A tyrosine on one helix of MacB, the macrolide export ATP-binding/permease protein, is the landmark of this site, amid hydrophobic and charged neighbors. The binder is a three-helix minibinder of 65 residues. None of these designs was made or tested; structures and binding effects alike are computed.

Target sequence: MQKLIEIKNIFKIYNTGYAKVYALSDVSLNINRGDFTAIIGKSGSGKSTLMNILGCLDVPTSGKYFLDGEEVSELSERKLSYIRNKVIGFIFQSFNLVPTMTALENVELPLIYRKTEKKKRHTLAVSALEMVGLSERMNHRPFELSGGQQQRVAIARAIATEPPLILADEPTGNLDAGSSDEIMRILSELHNSGKTVVIITHDNSIAAMADKRIEISDGRII

Starting binder: SLPEWSLATLKRFNEGDPISDKEQMTHDYIMRYLILTDIAERNPDDEAAKAAAEEITEKLIRSLQ

Modelled complex:
Amino acid sequence: MQKLIEIKNIFKIYNTGYAKVYALSDVSLNINRGDFTAIIGKSGSGKSTLMNILGCLDVPTSGKYFLDGEEVSELSERKLSYIRNKVIGFIFQSFNLVPTMTALENVELPLIYRKTEKKKRHTLAVSALEMVGLSERMNHRPFELSGGQQQRVAIARAIATEPPLILADEPTGNLDAGSSDEIMRILSELHNSGKTVVIITHDNSIAAMADKRIEISDGRII
Amino acid sequence: SLPEWSLATLKRFNEGDPISDKEQMTHDYIMRYLILTDIAERNPDDEAAKAAAEEITEKLIRSLQ
Repeated sequence: MQKLIEIKNIFKIYNTGYAKVYALSDVSLNINRGDFTAIIGKSGSGKSTLMNILGCLDVPTSGKYFLDGEEVSELSERKLSYIRNKVIGFIFQSFNLVPTMTALENVELPLIYRKTEKKKRHTLAVSALEMVGLSERMNHRPFELSGGQQQRVAIARAIATEPPLILADEPTGNLDAGSSDEIMRILSELHNSGKTVVIITHDNSIAAMADKRIEISDGRII
Repeated sequence: SLPEWSLATLKRFNEGDPISDKEQMTHDYIMRYLILTDIAERNPDDEAAKAAAEEITEKLIRSLQ
């Protein structure tokens, strides 16, 4: 089994002005390449903190994190920025599209920050939009798209850099049932194509679509 | 605004101007700020999410100085 994610004894503690927040306590997990994994937990369980650490959006207080064969828990901000751009495709509940950019421009954004040559980034972005069924909407801006279409743009943006890891935080939380089914179908197809997919959710019905489940409660895996 | 700052930088890059290391790091902080604050706003009972948003906000402010 080839590991893509290896977390060893991670603690995360935030020091607020009034009290410490023990967000994660002694968390260990492995995710193999090609796994379709759901991390399930309620609000305040530590699932958002775990997602942030897995996505390199935050760093652990202590413990080790190995991603794609590299220890990332002690890297500089610059090296972590490179890892986020190279290794991780992000999908978020609120889409996080730039409202003044078209769908195509939004998908090209991570390729611009990777300094991908202009012709190649256009080709990659168009291909990604075709994979999510938005070929005819490439020049639309977010306000011209449904929530389900906006999330498909976000998925195209996540896959355009061809990352080994797709990390999805509540990817259907702002969608109706029909759009939710469509988004989950696309994520399943990415997994079937060989991508490693990690979904963070509080919804048991979404978690049931993954092959593996990891439950987190009170900052601990249970 | 913060999204407008990122857009202006990207427009310059599309016109052939290079993105500096500082601009790239500032954009990275802006994107993490937007993500982490959105997570905190969506999860008002999650004190850890709120703390993470506060931490990235301070890093962003320092990066703009």

Binder A49, in helix 3, makes no steady target contact. What happens to affinity when A to V at position 49 is introduced?

Result: Predicted affinity holds about steady, and the starting design stays. The valine rests against target S48, a contact that apparently adds little.

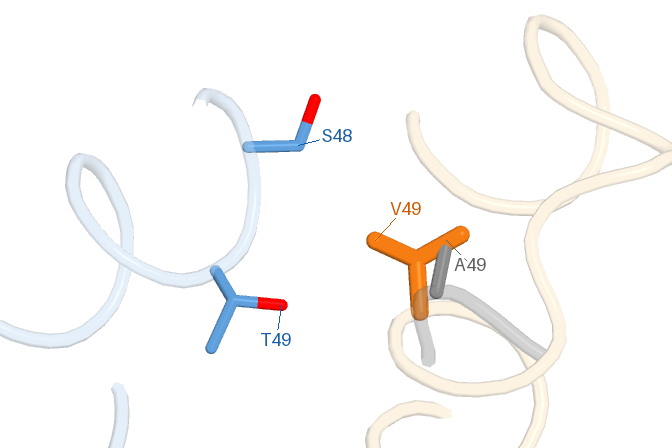
A to V at position 49, with the old side chain gray, the new one orange, and target S48 and T49 blue. Dashes in these pictures mark polar contacts in a single prediction; the text goes by what most predictions agree on, which may be fewer bonds.

Binder G16, in the loop after helix 1, has no lasting target contact. Is binding preserved, improved, or reduced following G to M at position 16?

Result: Improved, in the prediction, and M16 is carried forward. Its backbone hydrogen-bonds to target R121, binder K11 and N14 gain polar contacts with target E105, and helix 1 exchanges some hydrophobic contacts. Replacing flexible glycine may steady the loop.

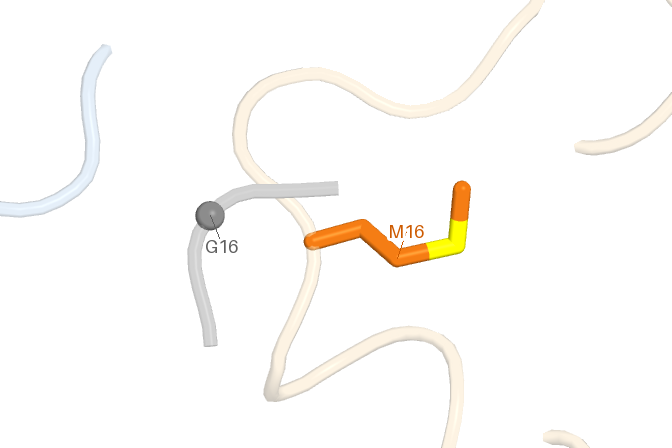
G to M at position 16, with the old binder overlaid on the new pose.

In this new background, binder A49 still lacks a steady partner. How would A to V at position 49 change the interaction now?

Result: It would greatly weaken predicted binding, so alanine stays. The valine makes no steady contact and the binder sits differently; local contacts do not explain why.

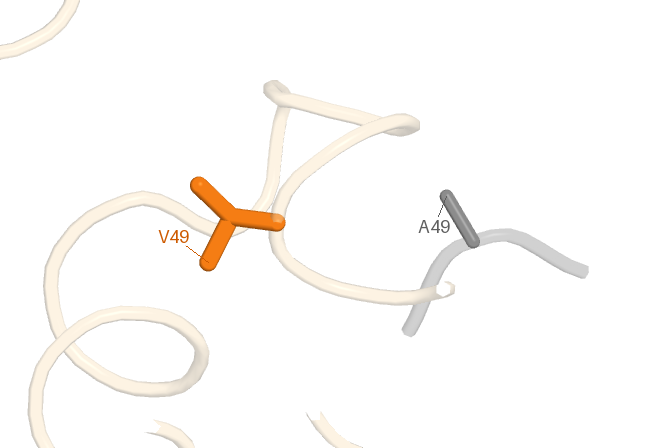
A to V at position 49, with the old binder superimposed on the new pose.

Binder F13, in helix 1, grazes target I112 and R121. Assume F to L at position 13 is introduced. Is binding predicted to drop?

Result: No, it is predicted to stay about level, and F13 remains. Leucine also brushes I112, suggesting that this light contact needs no aromatic ring.

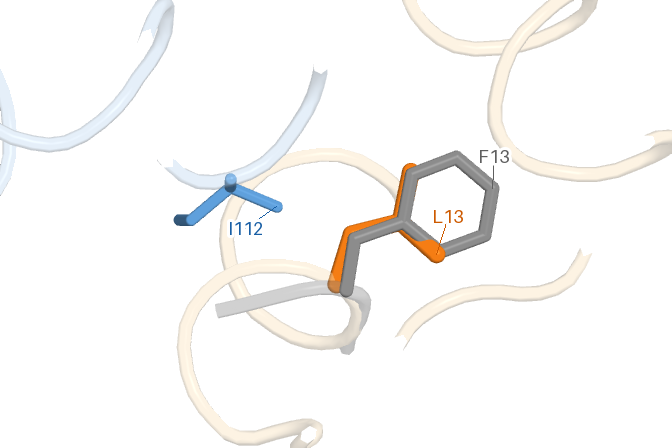
F to L at position 13, beside target I112.

Binder I19, in the first loop, lies against target I112. What happens to affinity with I to V at position 19?

Result: Predicted affinity falls sharply, and I19 is kept. Valine only skims target K115, while binder N14 and M16 lose their hydrogen bonds to target R121, and N14 its bond to target E105. The shorter side chain may shift the loop and the adjoining helix end.

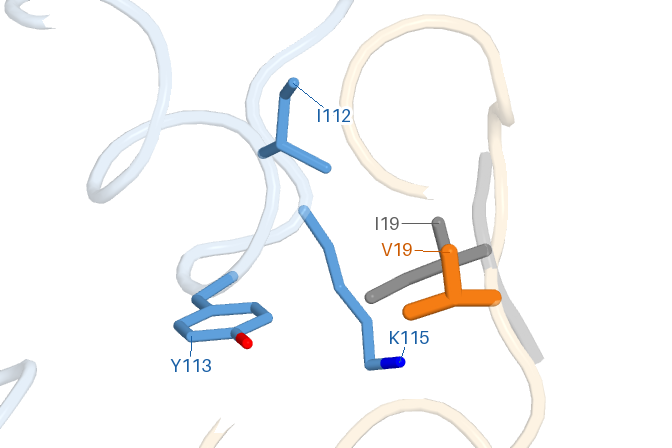
I to V at position 19, with target I112, Y113 and K115.

Binder I35, in helix 2, nestles against target L57 and F92. Is binding preserved, improved, or reduced following I to F at position 35?

Result: Preserved, as modelled, so the best design so far is unchanged. The ring meets target F90, F92 and N96 but leaves L57, probably an even trade.

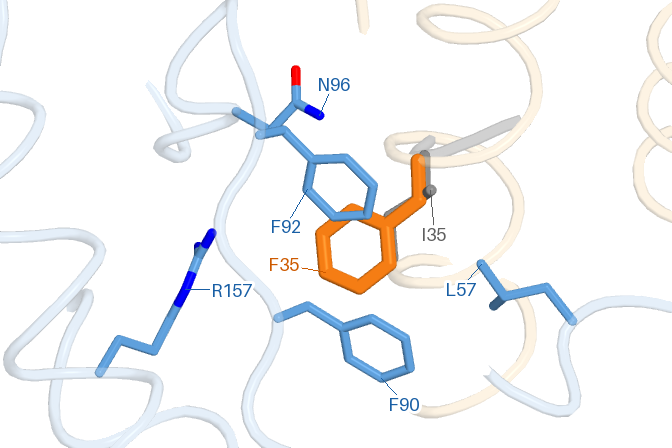
I to F at position 35, among target L57, F90, F92, N96 and R157.

Binder Q24, in helix 2, hydrogen-bonds to target R78 and the backbone of target Y113, and also leans on that tyrosine. How would Q to V at position 24 change the interaction?

Result: It is predicted to weaken it greatly, and Q24 stays. Valine makes only glancing contact with target R78 and S81, and the pose changes. Its side chain cannot hydrogen-bond, which likely removes an anchor.

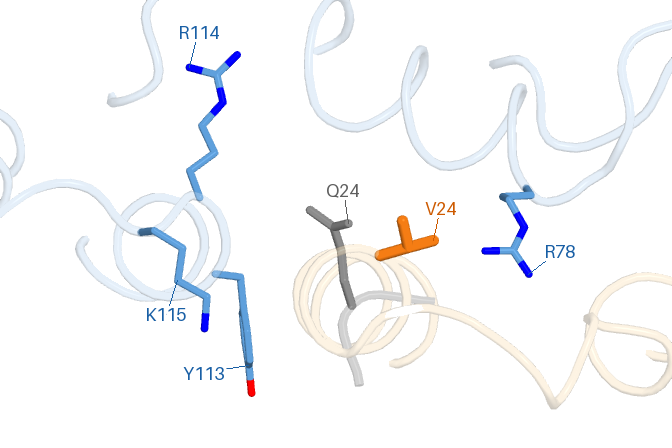
Q to V at position 24, with target R78, Y113, R114 and K115.

Binder D17, in the first loop, sits against target K118 and the like-charged E117, and hydrogen-bonds to the K118 backbone. Assume D to S at position 17 is introduced. Is binding predicted to drop?

Result: Yes, it is predicted to drop steeply, so D17 remains. Serine merely brushes target R121, and binder K11 and M16 lose their links to target E105 and R121, respectively. Aspartate's hold on K118 seems to outweigh any repulsion from E117.

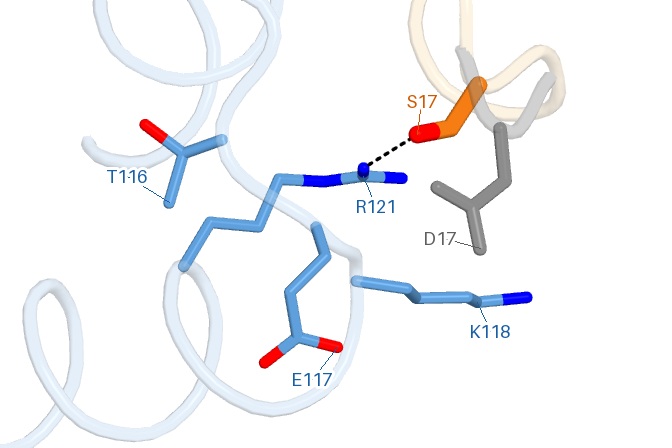
D to S at position 17, near target T116, E117, K118 and R121.

Binder L7, in helix 1, rests on target P99. What happens to affinity when L to Y at position 7 is introduced?

Result: Computed affinity rises, and Y7 joins M16 in the best design so far. Tyrosine covers both V98 and P99 of the target, its broad ring probably burying more of this nonpolar loop surface.

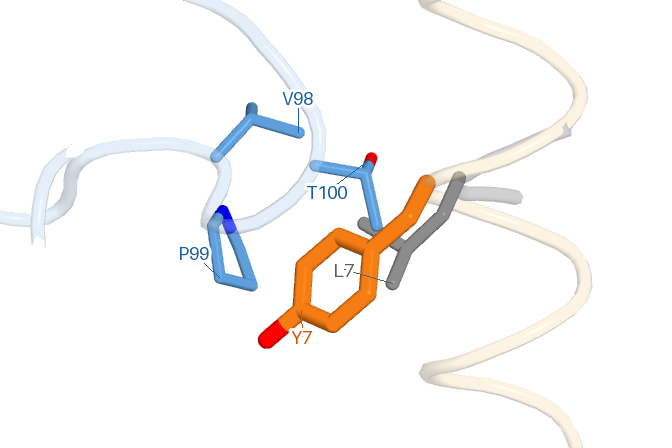
L to Y at position 7, beside target V98, P99 and T100.

Binder Q24 still bridges target R78 and Y113. Is binding preserved, improved, or reduced following Q to N at position 24?

Result: Greatly reduced, in the prediction, and the variant is set aside. Asparagine only grazes target R78 and S81, and the binder changes position. The amide survives but is one carbon shorter, so reach appears to matter along with polarity.

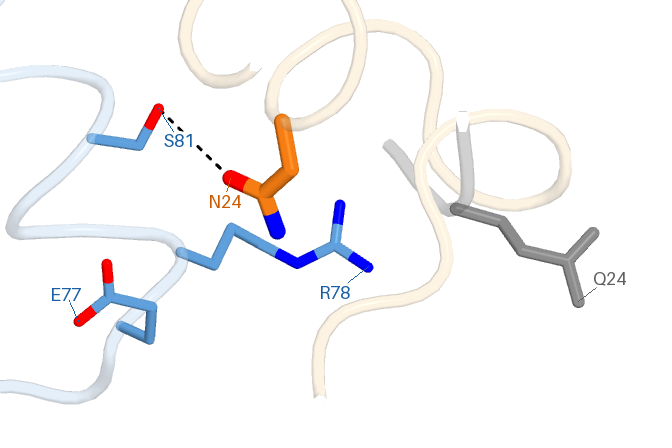
Q to N at position 24, with the old binder overlaid on the new pose near target E77, R78 and S81.

Binder F13 remains in light contact with target I112 and R121. How would F to H at position 13 change the interaction?

Result: It would weaken modelled binding, so F13 stays. Histidine lies against target Y113 and hydrogen-bonds to it, but binder L10 leaves target L109, and binder N14 loses its bonds to target E105 and R121. Since leucine is tolerated, the polar ring may be drawing helix 1 out of place.

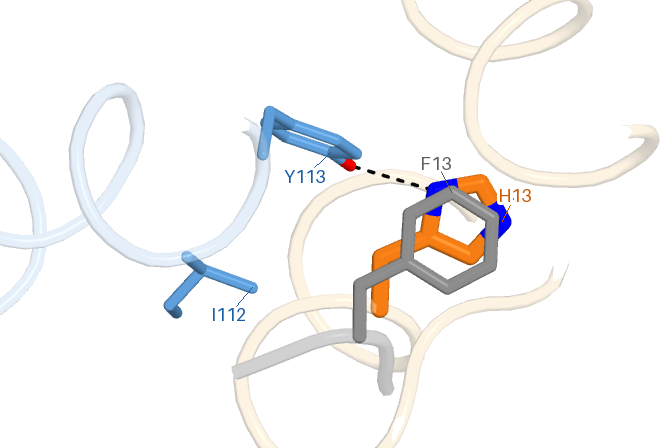
F to H at position 13, with target I112 and Y113.

Binder N14, in helix 1, contacts target M101, E105 and I112, hydrogen-bonding to E105 and, through its own backbone, to target R121. Assume N to Q at position 14 is introduced. Is binding predicted to drop?

Result: No, it is predicted to stay about level, and N14 is retained. Glutamine now bonds to the backbone of E105 but keeps all the same partners, which likely explains the tie.

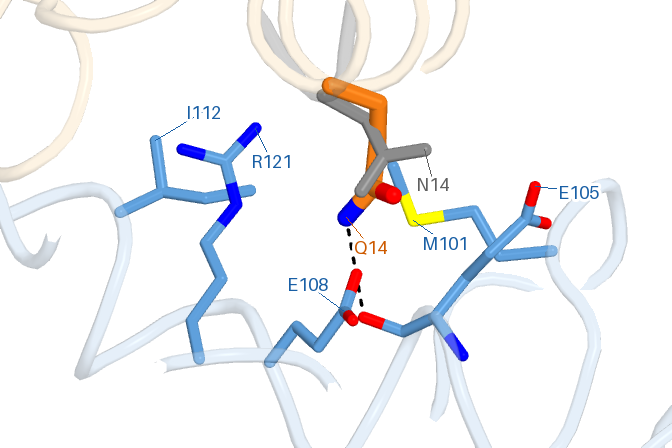
N to Q at position 14, among target M101, E105, E108, I112 and R121.

Binder A48, in helix 3, sits on target Y14. What happens to affinity with A to F at position 48?

Result: Predicted affinity holds about steady, and alanine stays. The ring reaches target V21 and A23 as well as Y14, but binder M25 loses contact with target E77, perhaps offsetting the gain.

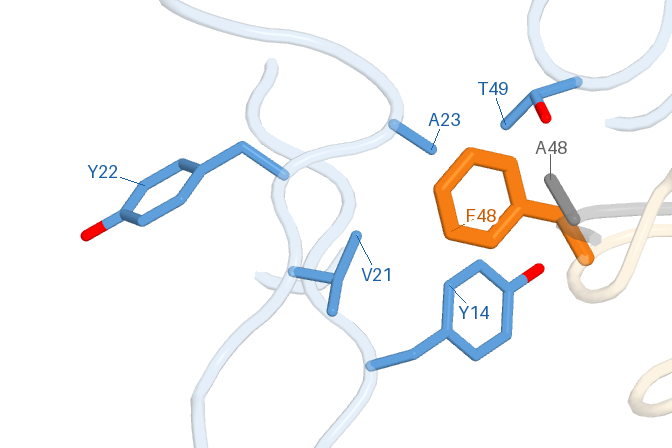
A to F at position 48, with target Y14, V21, Y22, A23 and T49.

With Y7 in place, binder I19 still rests on target I112. Is binding preserved, improved, or reduced following I to V at position 19?

Result: Reduced, as computed, and I19 is kept. Valine holds on to I112 this time, yet binder N14 again loses its hydrogen bond to target E105. The cost may therefore lie in how neighboring residues are positioned.

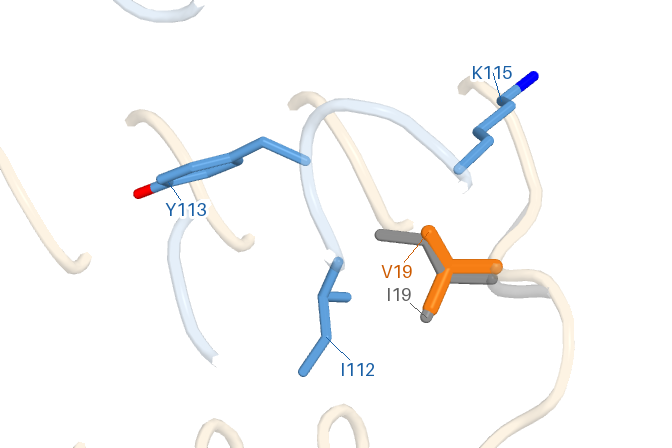
I to V at position 19, beside target I112, Y113 and K115.

Binder E15, ending helix 1, forms a salt bridge with target K118 but lies near the like-charged target E105. How would E to D at position 15 change the interaction?

Result: It likely wouldn't change predicted binding, and E15 remains. Aspartate scarcely reaches K118; losing an attraction and a repulsion together may even out.

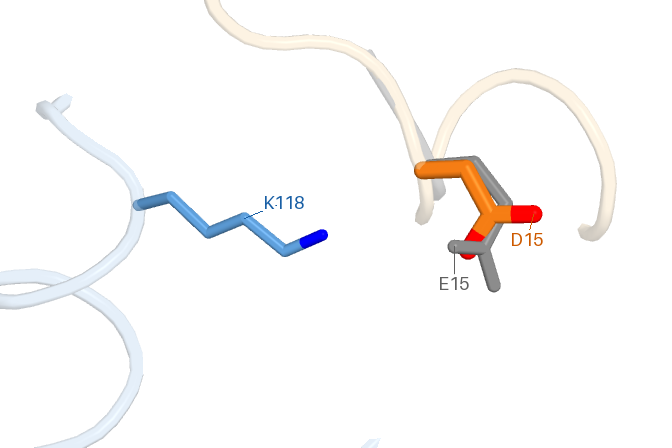
E to D at position 15, near target K118.

Binder K22, in helix 2, just brushes target R78. Assume K to D at position 22 is introduced. Is binding predicted to drop?

Result: No, it is predicted to stay about level, and the substitution is not adopted. Aspartate's contact with R78 is also faint, probably too faint for the charge reversal to count.

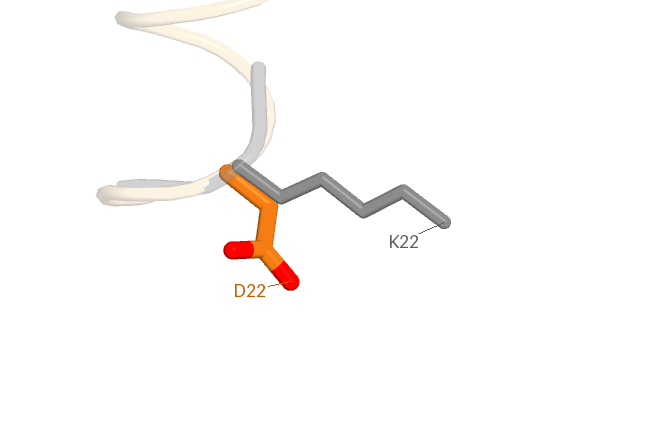
K to D at position 22, with no target residue near enough to draw.

The best design overall combines G to M at position 16 with L to Y at position 7, and is predicted to bind far better than the start.

Final binder: SLPEWSYATLKRFNEMDPISDKEQMTHDYIMRYLILTDIAERNPDDEAAKAAAEEITEKLIRSLQ

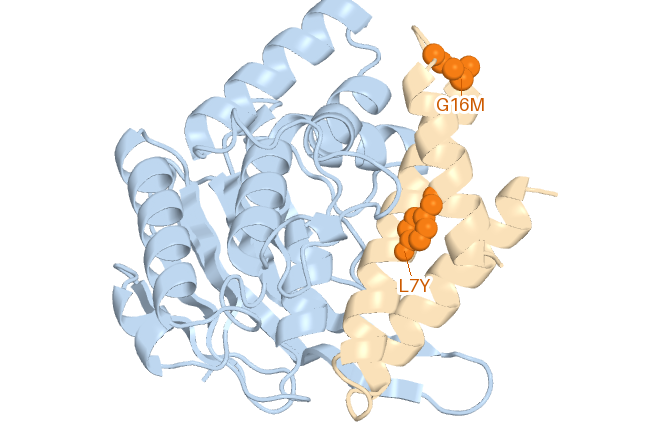
The final complex, with the target pale blue, the binder pale orange, and the substituted side chains Y7 and M16 as orange spheres.

For this target, the predictions favor a broad ring at binder position 7, over target V98 and P99, and methionine over glycine at 16. They favor keeping binder Q24, long and polar enough to link target R78 and Y113; D17, bonded to the backbone of target K118; and I19, against target I112. Binder position 13 suits a nonpolar side chain, 14 accepts either amide, and 35 takes isoleucine or phenylalanine beside target F92.

The predictions argue against shortening binder residues 17, 19 or 24, against histidine at 13, and against valine at 49 once M16 is present. Extra bulk at 48 and aspartate at 15 or 22 bring no expected gain.